User: The target is the ribosomal subunit interface protein from Rhodobacterales: MEAKMNIKVTGRNLKIGQCLISYVEHQLAQVSNKYLLKPVTARITFSKEKYEYKCEASLHLSSGLTANCAGTANQIYTCYQQSITRLDKILRRHKRKMKNHHNSREVLDV

The starting nanobody, numbered sequentially along its chain, is: QVQLVESGGGLVQAGGSLRLSCTASGYTYGITRNAWYRQAPGKERELVAAIARSGSTQYADSVKGRFTISRDNTKNTVSLQMDSLKPEDTAVYYCNALLKEGGGNEFWIFWGQGTQVTVSS

Predicted structure:
């Protein structure tokens, strides 16, 4: 596992505890390393709105790609897991497109 | 914003010692926790040692009594003294910092690039 990224975690109208920060880092590392992508930074923002939490996640890759996703739930860990599940789908699609992209160099064989 | 640079890795014989250093530069005022992790090929990254701003320390069971984490706040340096090294301590060692900003509502996690430690039998 060689991909290390800097992570910013922000709380709006709630305090962020050490346990949540550790969970955030662990789950991001797992998802990012799964596709062997080169992440640079991640920004995770938690907010509380009356009866539910929102988690907005943004992952910036060295390729210039930025993956954005969000989750909502009545428990903070659940809303983060929703965001991570959605991030995983975005990264999987990106990795699949990279594998399936036809290189324009084949035009030179014409 | 914050850069972490490890040094002190290398090749050493079993039973030997190494001292790793991690120096933080940039905006370091808000660092609340420093840690060393390691990762051997084919294994998951594991926490080796951590030190809080309070001075409280935590160690993995596999290194207790052999490794000592310390911090020099005047130099923004965290060190890991590794004694009685074993071949199973062979890994890339990473330093890590948790930084608190924004009146306690913003946190950064920063990583160094790693330093190789190889313990030969």
């Amino acid at each position: 596992m060689e991909a290390k990224m800097n992570i910013k975690v922000t709380g709006r109208n709630l305090k962020i505890g050490q346990c949540l920060i550790s969970y955030v880092e662990h789950q991001l590392a797992q998802v990012s390393n799964k596709y062997l992508l080169k992440p640079v930074t991640a920004r995770i923002t938690f907010s509380k709105e009356k009866y539910e939490y929102k988690c907005e996640a943004s992952l910036h890759l060295s390729s210039g790609l930025t993956a954005n996703c969000a989750g909502t739930a009545n428990q903070i860990y659940t809303c983060y897991q929703q965001s991570i599940t959605r991030l995983d789908k975005i990264l999987r699609r990106h990795k699949r497109k990279m594998k399936n992209h036809h290189n324009s160099r084949e035009v030179l064989d014409v | 914003q914050v850069q972490l640079v490890e040094s002190g890795g290398g090749l050493v014989q079993a039973g030997g010692s190494l001292r790793l250093s991690c120096t933080a530069s940039g905006y370091t005022y808000g660092i609340t926790r420093n840690a060393w992790y390691r990762q051997a090929p084919g294994k998951e990254r594991e926490l080796v040692a951590a030190i809080a701003r309070s001075g409280s320390t935590q160690y993995a069971d596999s290194v207790k009594g052999r490794f000592t984490i310390s911090r020099d706040n005047t130099k923004n340096t965290v060190s890991l003294q590794m004694d009685s090294l074993k071949p199973e301590d062979t890994a890339v060692y990473y330093c890590n910092a948790l930084l608190k900003e924004g009146g306690g509502n913003e946190f950064w996690i920063f990583w160094g690039q790693g330093t190789q430690v190889t313990v030969s039998s």

Model: All the structures and binding effects that follow are computed predictions, not laboratory measurements.

User: What does N105R do in the binder's CDR3?

Model: The predicted effect is negative. Asn105 makes a backbone-to-backbone hydrogen bond with the target's Gly11, and arginine keeps it without gaining a side-chain partner. Binder Leu98 picks up target Gln18, so the contacts don't explain the decline. The starting design remains the parent.

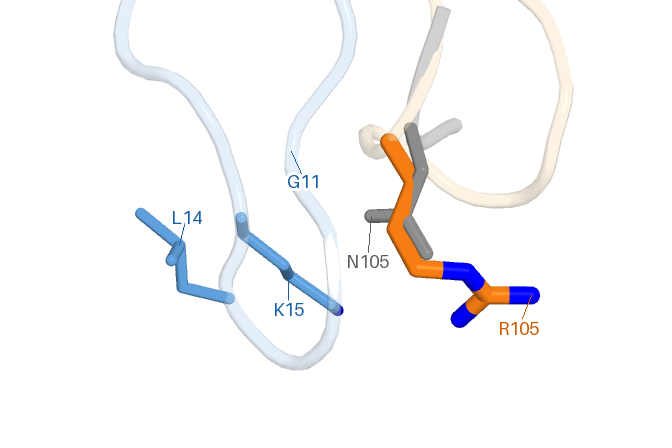
N105R beside target Gly11, Leu14 and Lys15, with the old side chain in gray, the new one in orange and the target's residues in blue. Throughout, dashed lines are the polar contacts of just the one model drawn; the text follows the consensus of the predictions, so the two can differ.

User: What about R33Y in CDR1, together with E106N, W108D and I109Y in CDR3?

Model: The predicted effect is strongly negative, and the variant cannot be placed reliably on the target. In the parent, Arg33 only grazes target Gln18, but the others line a target strand: Glu106 lies against Lys8 and Thr10, Trp108 covers Asn6, Ile7 and Lys8, and Ile109 pairs its backbone with Ile7. Changing so much of this edge probably disrupts the pairing, though no one substitution can be blamed.

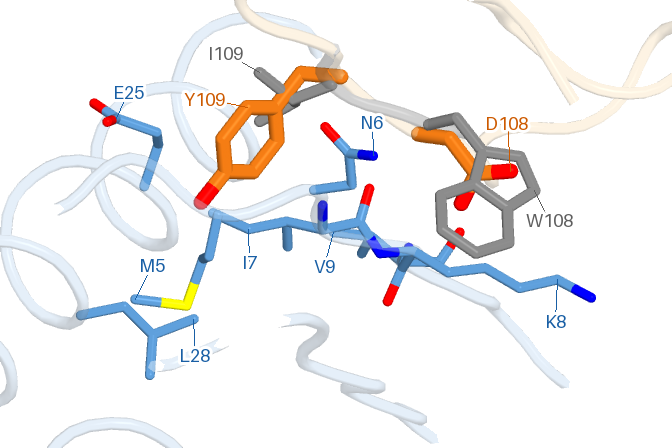
I109Y and W108D laid onto the parent's pose, near target Asn6, Ile7, Lys8 and Glu25.

User: And I109A alone?

Model: This too has a large negative predicted effect, with no dependable pose. The Ile109 side chain sits between Ile7 on the target's strand and Ile21 and Glu25 on its helix. Alanine could still offer the backbone hydrogen bond, so the likely problem is the hydrophobic space its methyl group leaves empty.

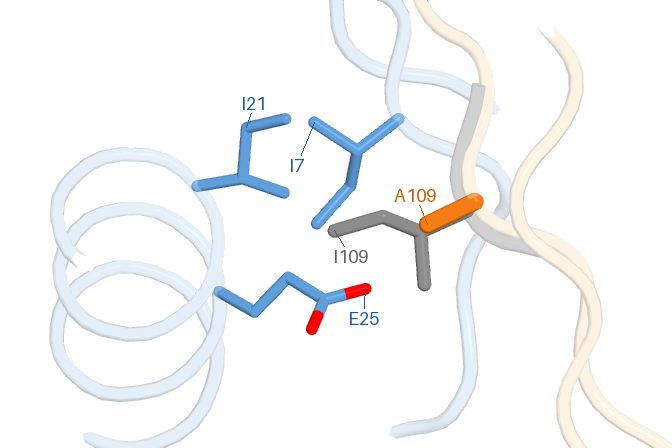
I109A with target Ile7, Ile21 and Glu25.

User: How does T32I in CDR1 fare?

Model: Its predicted effect is positive, and this variant becomes the parent. Thr32 has no consistent contact with the target, whereas isoleucine just brushes Gln18 on the helix. Binder Leu98 also comes to rest against Gln18. The loops may settle better against the helix, but such light contact is thin evidence for a mechanism.

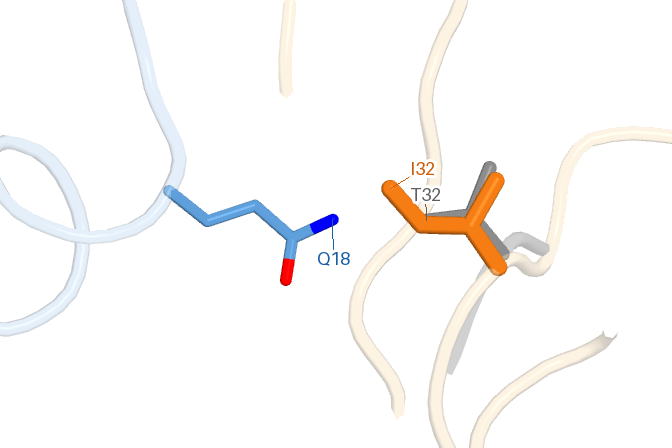
T32I near target Gln18.

User: What happens with N96R and N105W, both in CDR3?

Model: Together they have a negative predicted effect. Asn96 has no regular partner, while Arg96 forms a salt bridge with target Glu25. Trp105 keeps the backbone bond to target Gly11 and spreads over Gly11, Leu14, Lys15 and Ile16. Binder Glu101 pairs with target Lys8, and binder Trp111 hydrogen-bonds to Glu25. Against that, the binder's framework Arg45 loses its salt bridge to Glu25, and Leu98 leaves target Gln18. A broader footprint does not make a better design here.

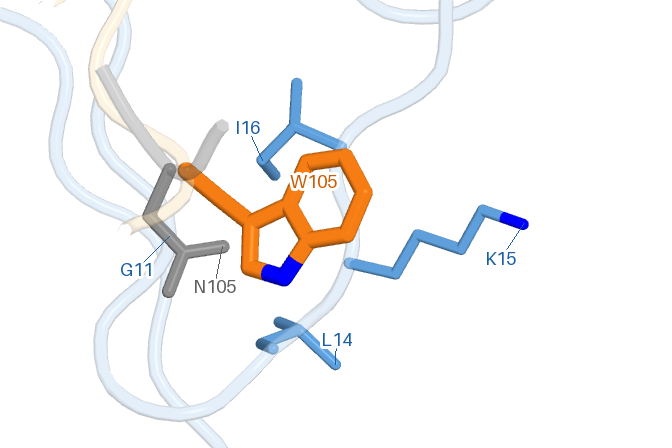
N105W with target Gly11, Leu14, Lys15 and Ile16.

User: What does N96R do by itself?

Model: The predicted effect is again negative. Arg96 bridges to target Glu25 and binder Trp111 hydrogen-bonds to it, but binder Arg45 lets go. In this parent, the new arginine seems to trade one salt bridge for another, which could leave little to pay for burying an extra charge.

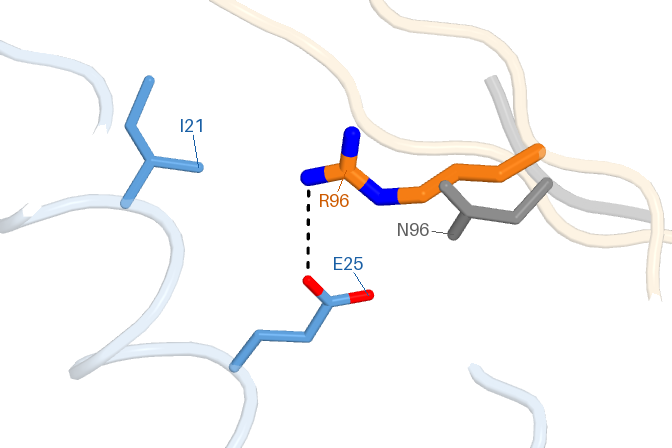
N96R near target Ile21 and Glu25.

User: And L98R, also in CDR3?

Model: It comes out negative in the prediction. Leu98 rests against Gln18 and Ile21 on the target helix. Arginine still touches Ile21 and makes hydrogen bonds to Gln18, including its backbone, and to Ser22, while the binder's framework Tyr94 loses target Lys4. Surface hydrogen bonds compete with water, so they may be a poor exchange for leucine's compact nonpolar fit.

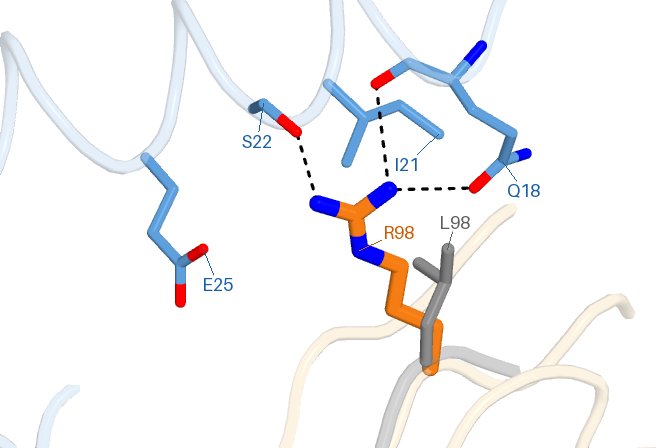
L98R with target Gln18, Ile21, Ser22 and Glu25.

User: Suppose T57A in CDR2 is combined with G104E, N105D and F107Y in CDR3.

Model: The predicted effect of the set is negative. Positions 57 and 104 make no lasting target contact before or after. Asp105 keeps the bond to target Gly11 and adds contact with Lys15 and Ile16, and binder Glu101 gains a salt bridge to target Lys8. Tyr107, like the phenylalanine it replaces, pairs its backbone with target Val9 and lies against Ile16 and Ile21. Nothing in these contacts accounts for the drop.

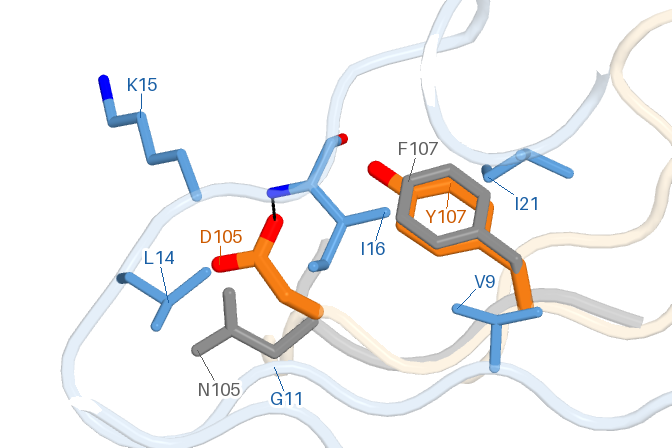
F107Y and N105D with target Val9, Gly11, Lys15, Ile16 and Ile21.

User: What if F107Y comes only with R53K, in CDR2?

Model: That pair also has a negative predicted effect. Neither arginine nor lysine at 53 engages the target. Tyr107 keeps the phenylalanine's contacts and adds a hydrogen bond to the backbone of target Ile16. A hydroxyl may be costly to bury beside these isoleucines, although R53K could be acting indirectly.

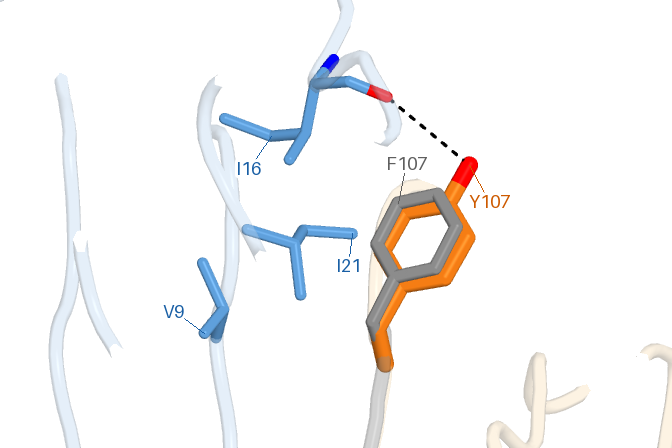
F107Y with target Val9, Ile16 and Ile21.

User: How about E106P, F107Y, I109A and F110D together?

Model: The predicted effect is heavily negative, and no trustworthy complex emerges. All of these lie in the stretch of CDR3 that runs along the target strand. Proline restricts the backbone where Glu106 meets target Lys8 and Thr10, and aspartate removes the ring that touches target Asn6. Since I109A alone already loses the pose, the trial says little about the others.

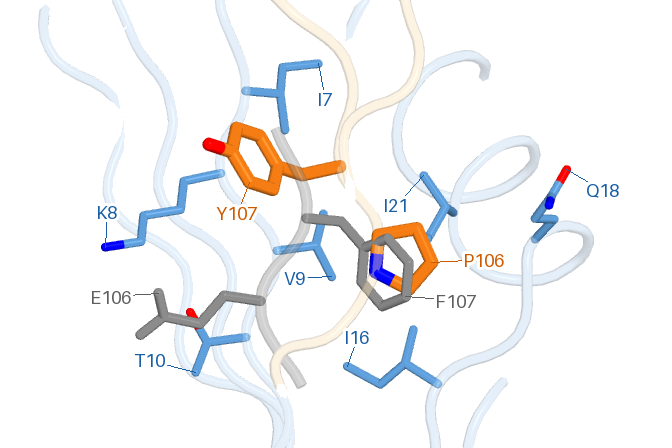
F107Y and E106P laid onto the parent's pose, near target Lys8, Val9, Thr10, Ile16 and Ile21.

User: What does F110P do alone?

Model: It has a large negative predicted effect, leaving the binding position uncertain. Phe110 contacts only target Asn6, but it directly follows the binder's Ile109. Proline lacks an amide hydrogen and constrains the preceding residue, so it probably distorts the extended backbone needed for strand pairing.

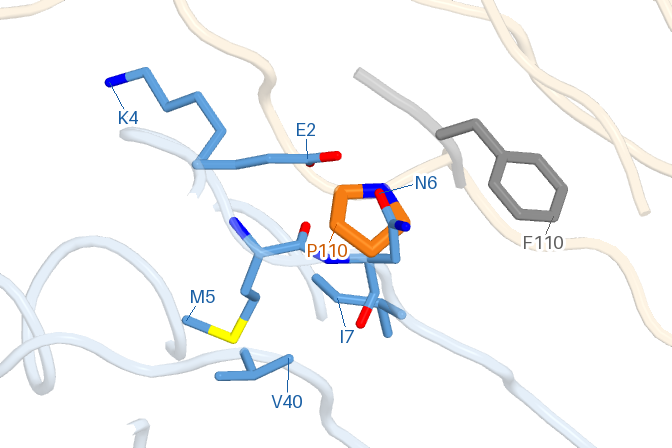
F110P laid onto the parent's pose, near target Lys4, Met5, Asn6 and Ile7.

User: And I109V?

Model: Negative is the prediction, though less so than for alanine. Valine holds the backbone bond to target Ile7 but loses isoleucine's side-chain contacts with Ile7, Ile21 and Glu25. Its branched shape suits a strand, yet with one carbon fewer it appears too short to fill the gap between strand and helix.

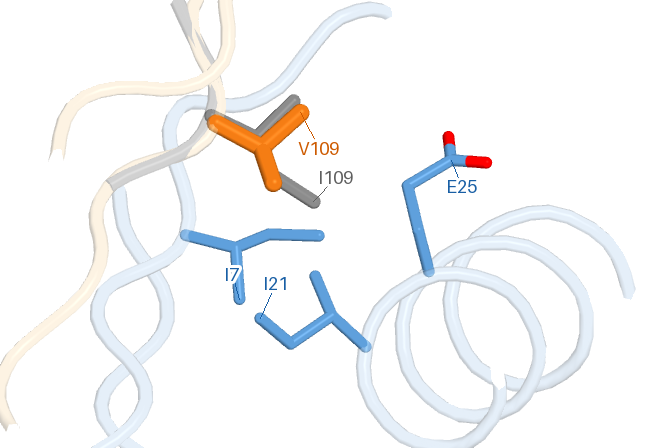
I109V with target Ile7, Ile21 and Glu25.

User: What comes of I32R and R33Q in CDR1, with F107M and F110L in CDR3?

Model: The predicted effect is positive, making this the new parent. Met107 keeps the backbone bond to target Val9 and the contacts with Ile16 and Ile21, and extends to Gly17 and Gln18. Leu110 still touches target Asn6. Arg32 gives up the faint Gln18 contact, while Gln33 retains its own.

Elsewhere, binder Gly103 and Gly104 make backbone hydrogen bonds to target Lys15 and Ile16 respectively, and binder Arg45 gains a salt bridge to target Glu2. Binder Leu98 loses target Ile21, and binder Trp108 loses target Ile7. Flexible methionine may let the tip of CDR3 settle onto the target loop, but its contribution is not isolated.

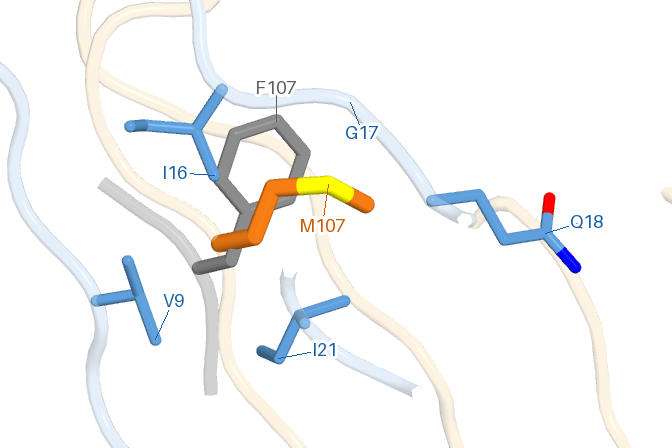
F107M with target Val9, Ile16, Gly17, Gln18 and Ile21.

User: What about G103F, G104T, I109L and L110F?

Model: Here the predicted effect is sharply negative. Positions 103 and 104 lose their bonds to the target loop, perhaps because the turn needs backbone angles that glycine allows. Leu109 keeps the backbone bond to target Ile7 and touches Glu25, but no longer nestles against Ile7 and Ile21. Phe110 meets target Asn6 as leucine does. Binder Arg45 loses target Glu2 and Met107 loses Gln18, while binder Leu98 and Asn105 gain contact with target Ile21 and Gly11. Both the turn and position 109 are plausible causes.

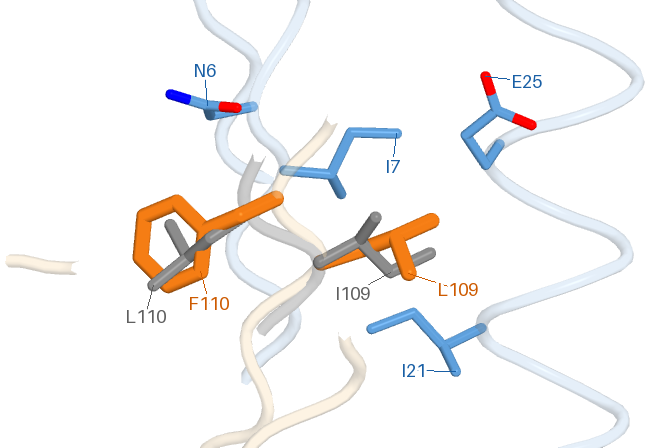
I109L and L110F with target Asn6, Ile7, Ile21 and Glu25.

User: And Q33R with N96R?

Model: The pair has a positive predicted effect and is carried forward. The restored Arg33 drops glutamine's glancing contact with target Gln18. Arg96 again takes over the Glu25 salt bridge from binder Arg45. That exchange was unfavorable earlier, but Arg45 now has target Glu2 as a partner, so each arginine can have its own acid. This is an inference, since Q33R may contribute too.

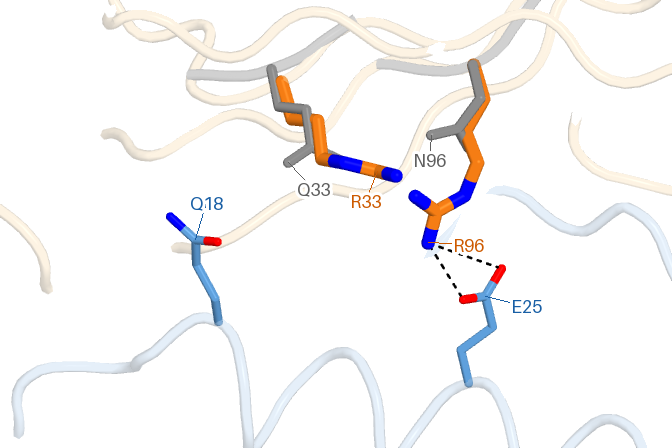
N96R and Q33R near target Gln18 and Glu25.

User: What do M107Q and I109K do?

Model: Their predicted effect is strongly negative. Both keep their backbone bonds to the target strand. Gln107 touches target Ile16 and hydrogen-bonds to its backbone, but loses Gly17, Gln18 and Ile21. Lys109 lies against target Ile21 and Glu25 and forms a salt bridge with the latter, but its side chain leaves Ile7. Binder Arg45 and Asn105 also lose hydrogen bonds to the backbones of target Ala3 and Gly11. The new polar bonds apparently cannot replace the hydrophobic filling.

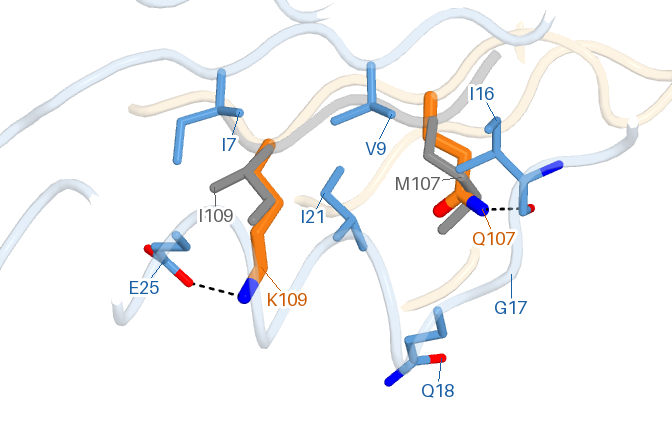
M107Q and I109K with target Ile7, Val9, Ile16, Ile21 and Glu25.

User: Which design is best overall?

Model: The one made by Q33R and N96R, which differs from the start by T32R, N96R, F107M and F110L. Its predicted binding is far better than the starting design's, and its interface is modelled with confidence.

Its sequence is: QVQLVESGGGLVQAGGSLRLSCTASGYTYGIRRNAWYRQAPGKERELVAAIARSGSTQYADSVKGRFTISRDNTKNTVSLQMDSLKPEDTAVYYCRALLKEGGGNEMWILWGQGTQVTVSS

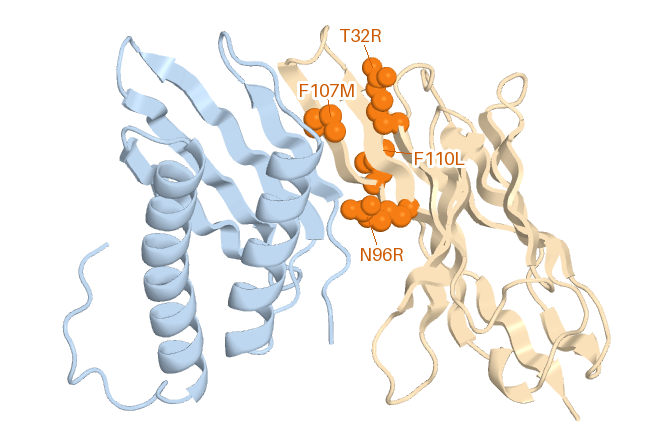
The whole final complex, with the target in pale blue, the binder in pale orange and the side chains that differ from the start as orange spheres.

User: So what does this target want from a binder?

Model: The predictions favor an extended CDR3 paired with the target's strand, through backbone bonds from binder 105, 107 and 109 to target Gly11, Val9 and Ile7. Nonpolar side chains should fill the space between strand and helix: isoleucine at 109, where alanine and valine fall short, and methionine at 107 in the best design, with Leu98 against target Gln18.

Around that core, they favor glycines at binder 103 and 104 against the target loop, Asn105 at the strand's end, and Glu106 and Trp108 beside target Lys8. Binder Leu110 meets target Asn6, and framework Tyr94 and Trp111 meet Lys4. Arginine at 96 appears useful against target Glu25 when Arg45 can pair with Glu2.

They disfavor proline at 110, arginine at 98, and variants with polar side chains at 107 or 109, even when these add hydrogen bonds or a salt bridge.